Student: The target is thioredoxin from Bacillus, with this sequence: MIEVSSKEHFHDNIEEGVVLVDVYAPWCNPCKMIAPTLNELEESFQNVKFLKVNADDLPEVAGDLGVMSLPTVLTFVEGEPVDRMVGFLPPETYREQLNKVVNKRTK

The starting nanobody, numbered sequentially along its chain, is: QVQLQESGGGLVQAGGSLRLSCAASGSIGSIKAMGWYRQAPGKQRELVAAITSDGDTNYANSVKGRFTISRDNAANTVYLQMNSLKPEDTAVYYCNVYIQINPYGVHKYWGQGTQVTVSS

All the structures and binding changes we discuss come from computation, not measurement.

The first mutant changes the binder's asparagine 58 to histidine. Asn58, in CDR2, only grazes the target's Asp57. What happens?

Tutor: It is predicted to bind more weakly, so the starting design remains our baseline, the best design so far. The mutant has no reliable pose, which leaves the cause unclear.

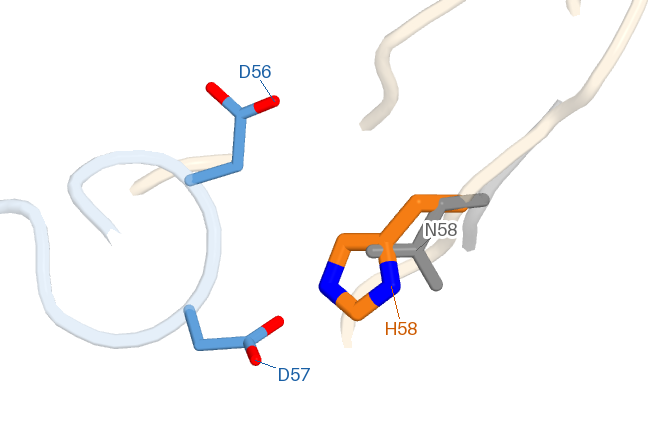
Asparagine 58 to histidine near Asp56 and Asp57, with the old side chain gray, the new one orange and target residues blue. Only one of the repeated predictions is pictured each time, with dashes for its possible hydrogen bonds; the discussion ignores those that don't recur across predictions.

Student: What about histidine 107 to tyrosine, in CDR3? His107 packs against the target's Met68 and hydrogen-bonds to its backbone and to Ser69.

Tutor: That is a poorer predicted binder, with no dependable placement. A longer ring may be unable to reproduce histidine's hydrogen bonds.

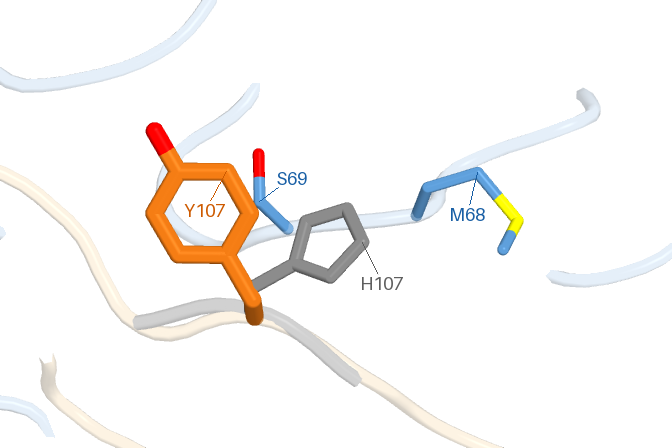
Histidine 107 to tyrosine, with the target's Met68 and Ser69.

Student: Pro103 in CDR3 just brushes the target's Pro30. How does proline 103 to isoleucine fare?

Tutor: It scores below the baseline, and its pose is uncertain. Proline restricts the backbone, so it might help shape the loop despite touching so little.

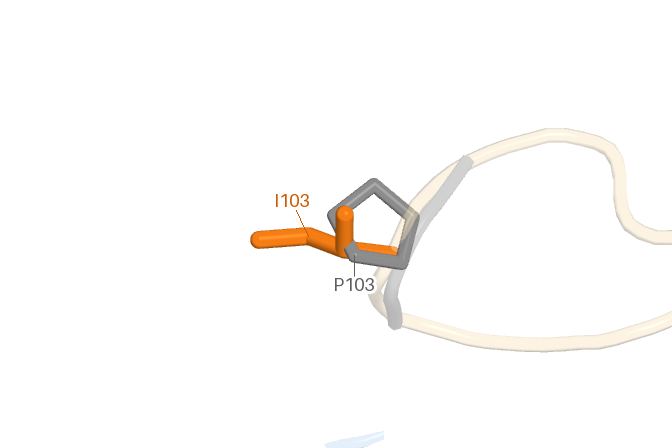
Proline 103 to isoleucine, with no target residue close enough to draw.

Student: And tyrosine 98 to isoleucine? This CDR3 ring rests against the target's Trp27 and Leu70.

Tutor: The replacement is predicted to weaken binding, and no convincing complex emerges. Isoleucine is hydrophobic, but probably cannot cover those residues as tyrosine does.

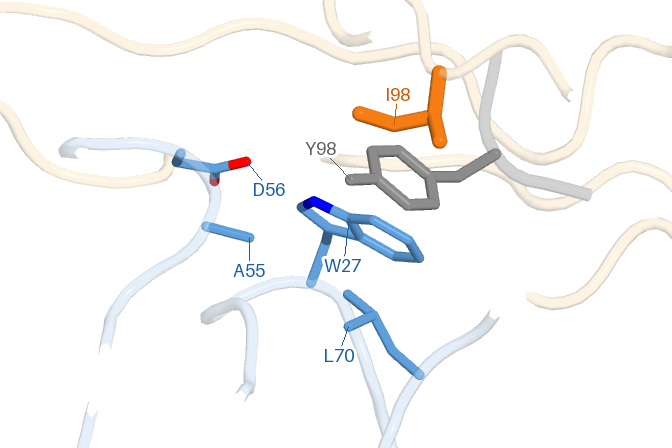
Tyrosine 98 to isoleucine, with the target's Trp27, Ala55, Asp56 and Leu70.

Student: Take proline 103 to tyrosine with tyrosine 104 to methionine. Pro103 skims the target's Pro30, while Tyr104 packs on its Phe88 and shares a backbone hydrogen bond with it.

Tutor: The modelled interface deteriorates, leaving no trustworthy pose. Losing either the proline's stiffness or the aromatic packing could be responsible.

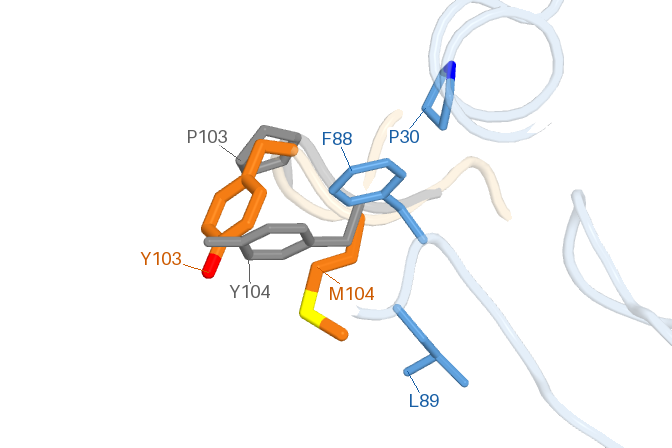
Proline 103 to tyrosine and tyrosine 104 to methionine, with the target's Pro30, Phe88 and Leu89.

Student: Next is lysine 32 to methionine with valine 106 to isoleucine. Lys32 in CDR1 and Val106 in CDR3 both touch the target's Trp27, and Val106 also packs and backbone-bonds with its Leu70.

Tutor: This pair is predicted to bind more weakly and cannot be placed reliably. Isoleucine might crowd a snug site, but its effect is inseparable from methionine's.

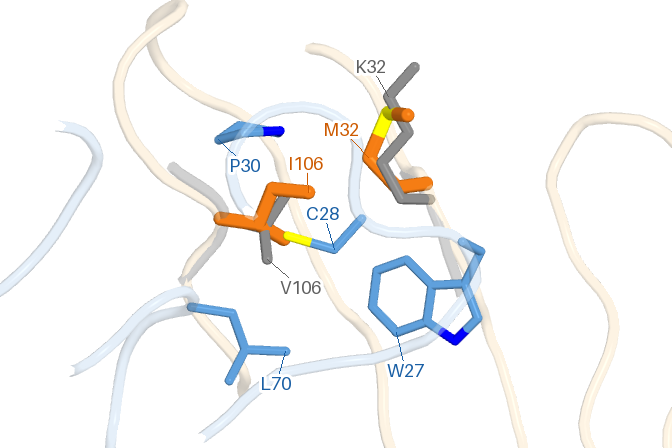
Lysine 32 to methionine and valine 106 to isoleucine, with the target's Trp27, Cys28, Pro30 and Leu70.

Student: What does histidine 107 to leucine do to the side chain that hydrogen-bonds with the target's Met68 and Ser69?

Tutor: It gives a poorer predicted binder, with an unresolved pose. Leucine's side chain cannot form hydrogen bonds, which suggests that bulk alone is insufficient here.

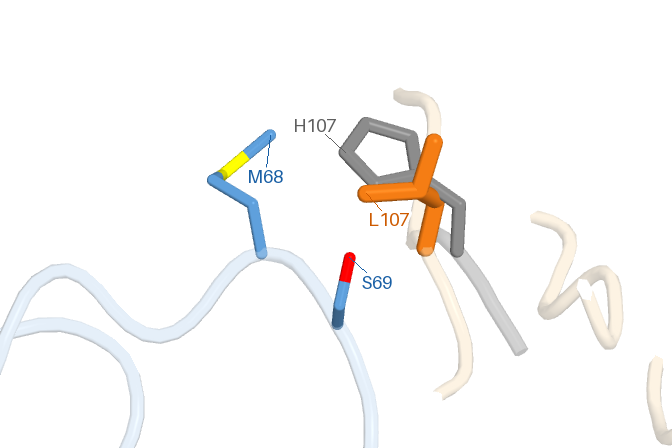
Histidine 107 to leucine, laid onto the earlier design's pose beside the target's Met68 and Ser69.

Student: Consider alanine 33 to tyrosine with lysine 108 to alanine. Ala33 in CDR1 touches the target's Trp27, and Lys108 in CDR3 makes a backbone hydrogen bond with its Met68.

Tutor: The modelled interface improves, and both replacements enter the baseline. Tyr33 packs against the target's Asp56 as well as Trp27, and the binder's framework Trp110 gains contact with the target's Pro59. Ala108 keeps the backbone bond, which needs no long side chain. The larger ring plausibly fills spare room, though either replacement could contribute.

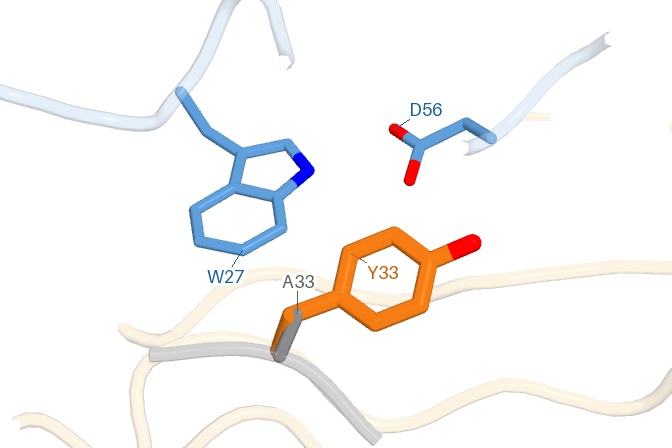
Alanine 33 to tyrosine, with the target's Trp27 and Asp56.

Student: Suppose we combine tyrosine 33 to alanine with histidine 107 to proline. Tyr33 covers the target's Trp27 and Asp56, and His107 bonds to its Met68 and Ser69.

Tutor: That scores below the baseline. Ala33 retains only Trp27, and Pro107 hardly reaches Met68 or Ser69. Elsewhere, the binder's Tyr37 loses a hydrogen bond to the target's Asp56 backbone, while Val106 and Trp110 stop packing on the target's Leu70 and Pro59, respectively. The combination seems to loosen the wider interface.

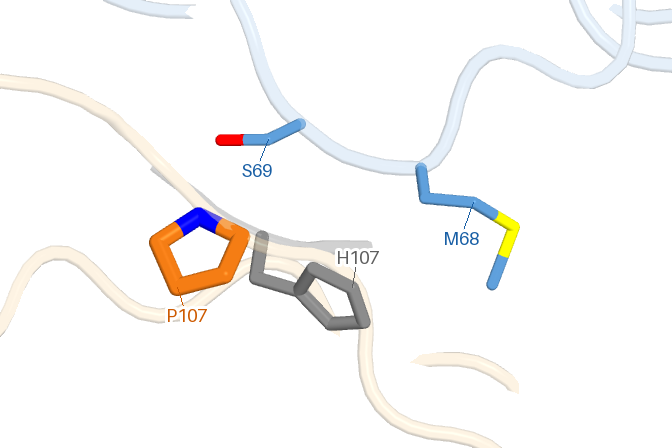
Histidine 107 to proline, with the target's Met68 and Ser69.

Student: How about tyrosine 98 to serine with glycine 105 to tyrosine? Tyr98 packs on the target's Trp27 and Leu70, while Gly105 in CDR3 lightly touches its Pro30, Leu70 and Pro71.

Tutor: This is a far poorer predicted binder, without a credible pose. Serine gives up most of the packing surface at 98, a likely cost, but this pair cannot tell us what Tyr105 does alone.

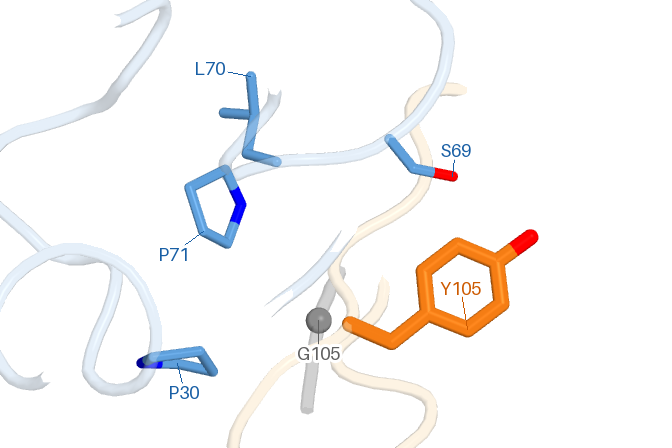
Glycine 105 to tyrosine, laid onto the earlier design's pose with the target's Pro30, Ser69, Leu70 and Pro71.

Student: What comes of lysine 32 to glutamate, reversing the charge of a residue lying against the target's Trp27?

Tutor: It is predicted to strengthen binding, so Glu32 joins the baseline. Glutamate packs on the same tryptophan and gains no new partner, so the contacts do not explain the improvement.

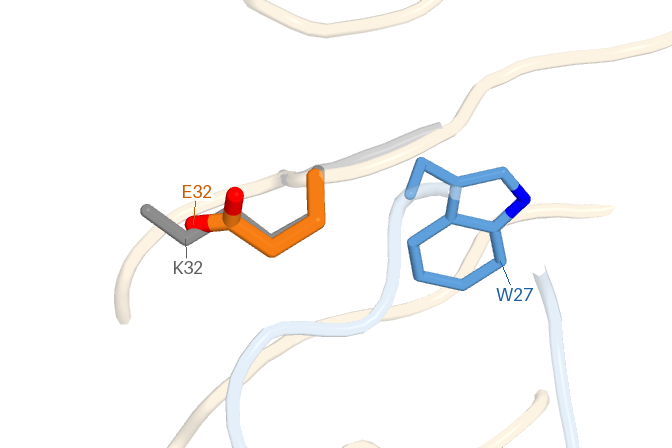
Lysine 32 to glutamate, with the target's Trp27.

Student: Now pair glycine 105 to tyrosine with histidine 107 to asparagine. Gly105 grazes the target's Pro30, Leu70 and Pro71, and His107 bonds to its Met68 and Ser69.

Tutor: This mutant is predicted to bind more tightly and becomes the baseline. Tyr105 lightly touches the target's Pro30, Ser69, Leu70 and Gly87. Asn107 gives up Met68 but keeps the Ser69 hydrogen bond, so a compact polar group appears sufficient. Neither replacement earns the credit alone, though tolerance of Tyr105 here points toward Ser98 as the earlier problem.

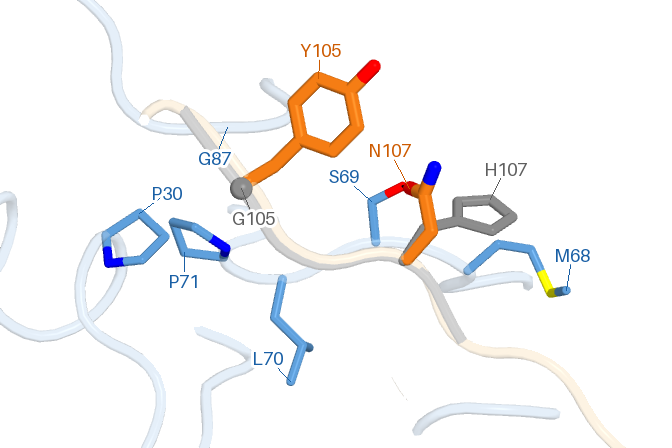
Glycine 105 to tyrosine and histidine 107 to asparagine, with target residues including Pro30, Met68, Ser69 and Leu70.

Student: And tyrosine 98 to phenylalanine with tyrosine 105 to glycine? Tyr98 lies on the target's Trp27 and Leu70, and Tyr105 has those light contacts around its Ser69.

Tutor: The modelled interface deteriorates sharply. Phe98 keeps both packing partners, Gly105 skims the target's Pro30, Leu70 and Pro71, and the binder's framework Arg45 loses a backbone hydrogen bond to the target's Glu60. Glycine may leave the loop too flexible, or the hydroxyl at 98 may matter more than its contacts suggest.

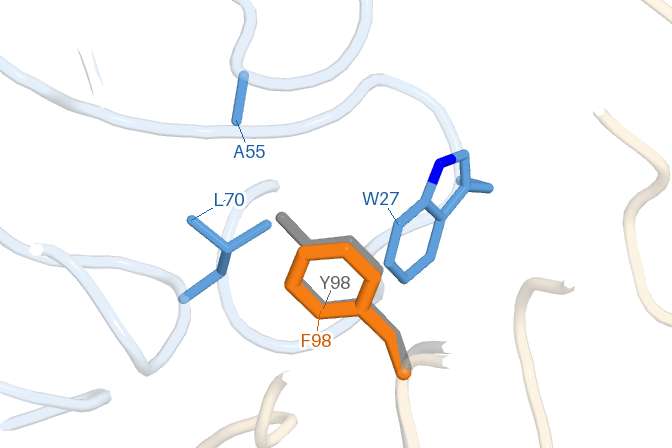
Tyrosine 98 to phenylalanine, with the target's Trp27, Ala55 and Leu70.

Student: Thr52 in CDR2 also touches the target's Trp27. What is the effect of threonine 52 to tyrosine?

Tutor: It is predicted to weaken binding. Tyr52 still packs on Trp27 but adds no partner. Perhaps another large ring fits awkwardly there, though the contacts do not settle it.

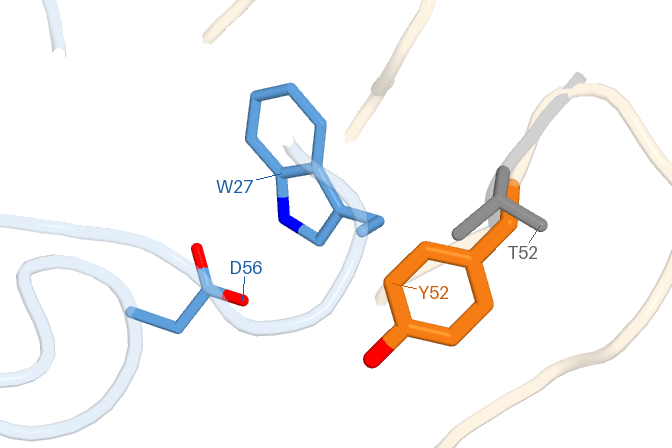
Threonine 52 to tyrosine, with the target's Trp27 and Asp56.

Student: What if tyrosine 98 to phenylalanine comes with asparagine 107 to valine? Tyr98 contacts the target's Trp27 and Leu70, and Asn107 bonds to its Ser69.

Tutor: The mutant scores below the baseline. Phe98 again preserves the packing, while Val107 loses the hydrogen bond and scarcely touches the target's Met68 and Ser69. That fits a preference for a compact polar residue at 107, although Phe98 may share the blame.

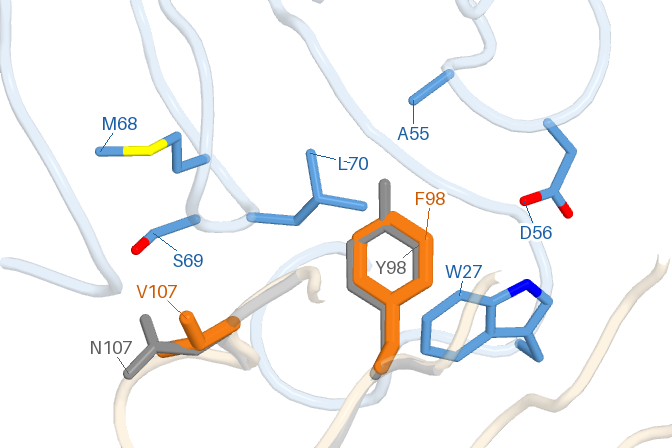
Tyrosine 98 to phenylalanine and asparagine 107 to valine, with target residues including Trp27, Met68, Ser69 and Leu70.

Student: Then take tyrosine 33 to isoleucine with tyrosine 98 to phenylalanine. Both tyrosines touch the target's Trp27, with Tyr33 also reaching its Asp56 and Tyr98 its Leu70.

Tutor: Predicted binding is much weaker, and the pose becomes unreliable. Phe98 held a pose in the other combinations, so losing the ring at 33 may be what unsettles this one.

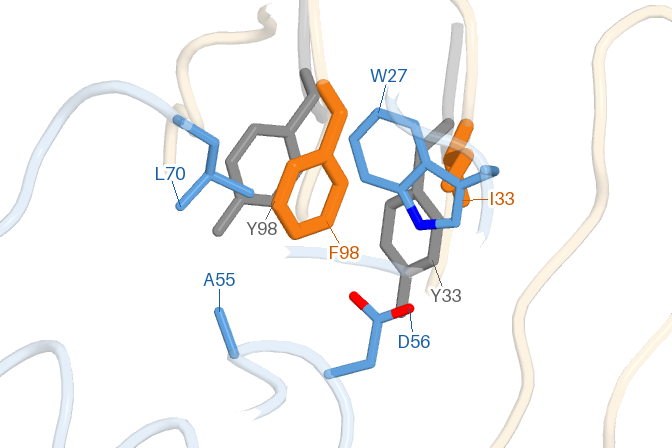
Tyrosine 33 to isoleucine and tyrosine 98 to phenylalanine, laid onto the earlier design's pose with the target's Trp27, Ala55, Asp56 and Leu70.

Student: In this baseline, neither Asn58 in CDR2 nor Ile101 in CDR3 touches the target consistently. What about asparagine 58 to lysine with isoleucine 101 to tyrosine?

Tutor: That is a better predicted binder, and both replacements carry forward. Lys58 forms a salt bridge with the target's Asp57, while Tyr101 has no lasting contact. Lysine is longer than histidine and more reliably positive, so the bridge is the likelier explanation, though Tyr101 could act indirectly.

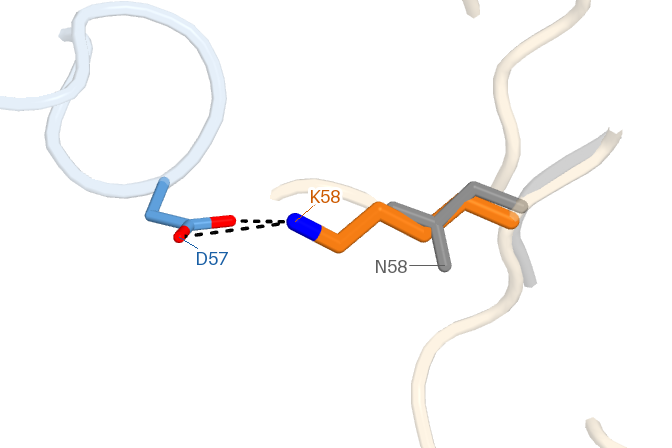
Asparagine 58 to lysine, with the target's Asp57.

Student: How does glutamate 32 to tyrosine turn out, given that Glu32 packs on the target's Trp27?

Tutor: It scores far below the baseline. Yet Tyr32 keeps the packing and adds a hydrogen bond to the Trp27 backbone, while the binder's Tyr33 gains one to the target's Asp56. These contacts cannot account for the drop, and they show that extra bonds need not make a better design.

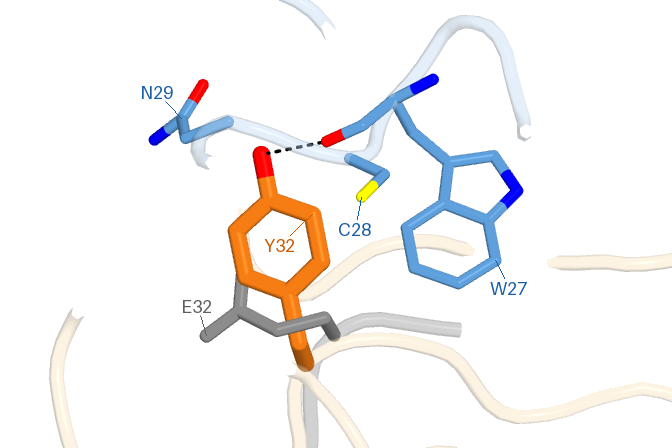
Glutamate 32 to tyrosine, with the target's Trp27, Cys28 and Asn29.

Student: And tyrosine 104 to lysine with valine 106 to serine? Tyr104 packs on the target's Phe88 and Val106 on its Trp27 and Leu70, with backbone bonds to Phe88 and Leu70, respectively.

Tutor: The pair is predicted to bind far more weakly, with no settled pose. Both replacements put polar groups against nonpolar surfaces, probably removing packing that supports the backbone bonds.

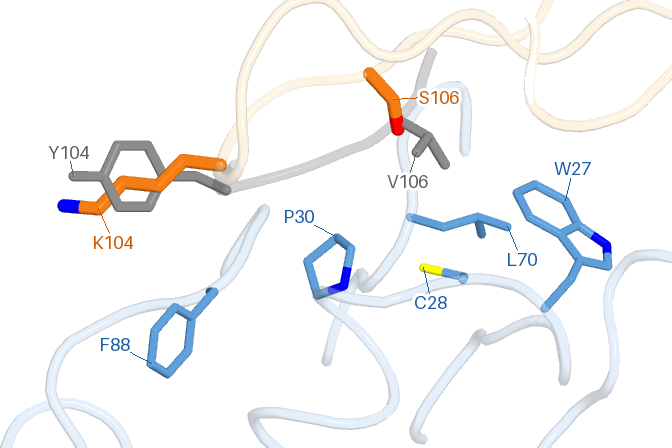
Tyrosine 104 to lysine and valine 106 to serine, laid onto the earlier design's pose with target residues including Trp27, Leu70 and Phe88.

Student: Which design is best overall?

Tutor: The baseline carrying Glu32, Tyr33, Lys58, Tyr101, Tyr105, Asn107 and Ala108. It is a far better predicted binder than the start, with a confidently modelled interface. Its sequence is: QVQLQESGGGLVQAGGSLRLSCAASGSIGSIEYMGWYRQAPGKQRELVAAITSDGDTKYANSVKGRFTISRDNAANTVYLQMNSLKPEDTAVYYCNVYIQYNPYYVNAYWGQGTQVTVSS

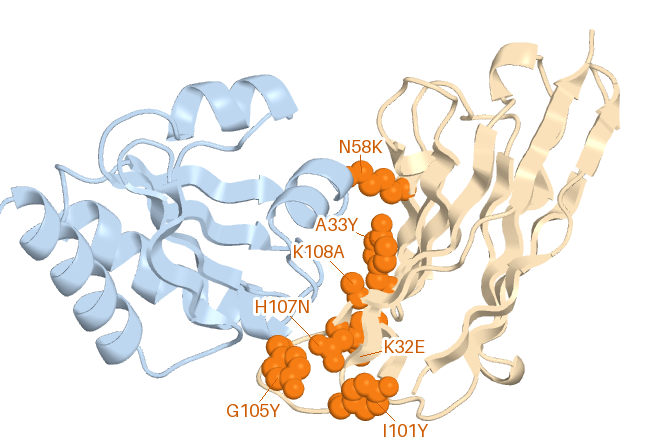
The final complex, with the target pale blue, the binder pale orange and side chains that differ from the start as orange spheres.

Student: So what does this target want from a binder?

Tutor: The predictions favor surrounding the target's Trp27 with the binder's Glu32, Tyr33, Thr52, Tyr98 and Val106. That means tyrosine rings at 33 and 98, a small residue at 52 and a compact hydrophobic one at 106. Glutamate is preferred at 32, for unclear reasons.

They also favor a CDR3 whose backbone bonds at 104, 106 and 108 to the target's Phe88, Leu70 and Met68. An aromatic ring at 104 suits Phe88, while Tyr105 packs on the target's Ser69 in the final model and a compact polar side chain at 107 hydrogen-bonds to it. Alanine suffices at 108. A long, positive side chain at 58 complements the target's Asp57, and the framework's Tyr37, Gln44, Arg45 and Trp110 cover its Asp56, Pro59 and Glu60.

The predictions argue against tyrosine at 32 or 52, nonpolar or oversized residues at 107, and replacing Pro103 or Tyr98. They also disfavor polar replacements at 104 and 106, although that lesson, like several others, rests on paired changes.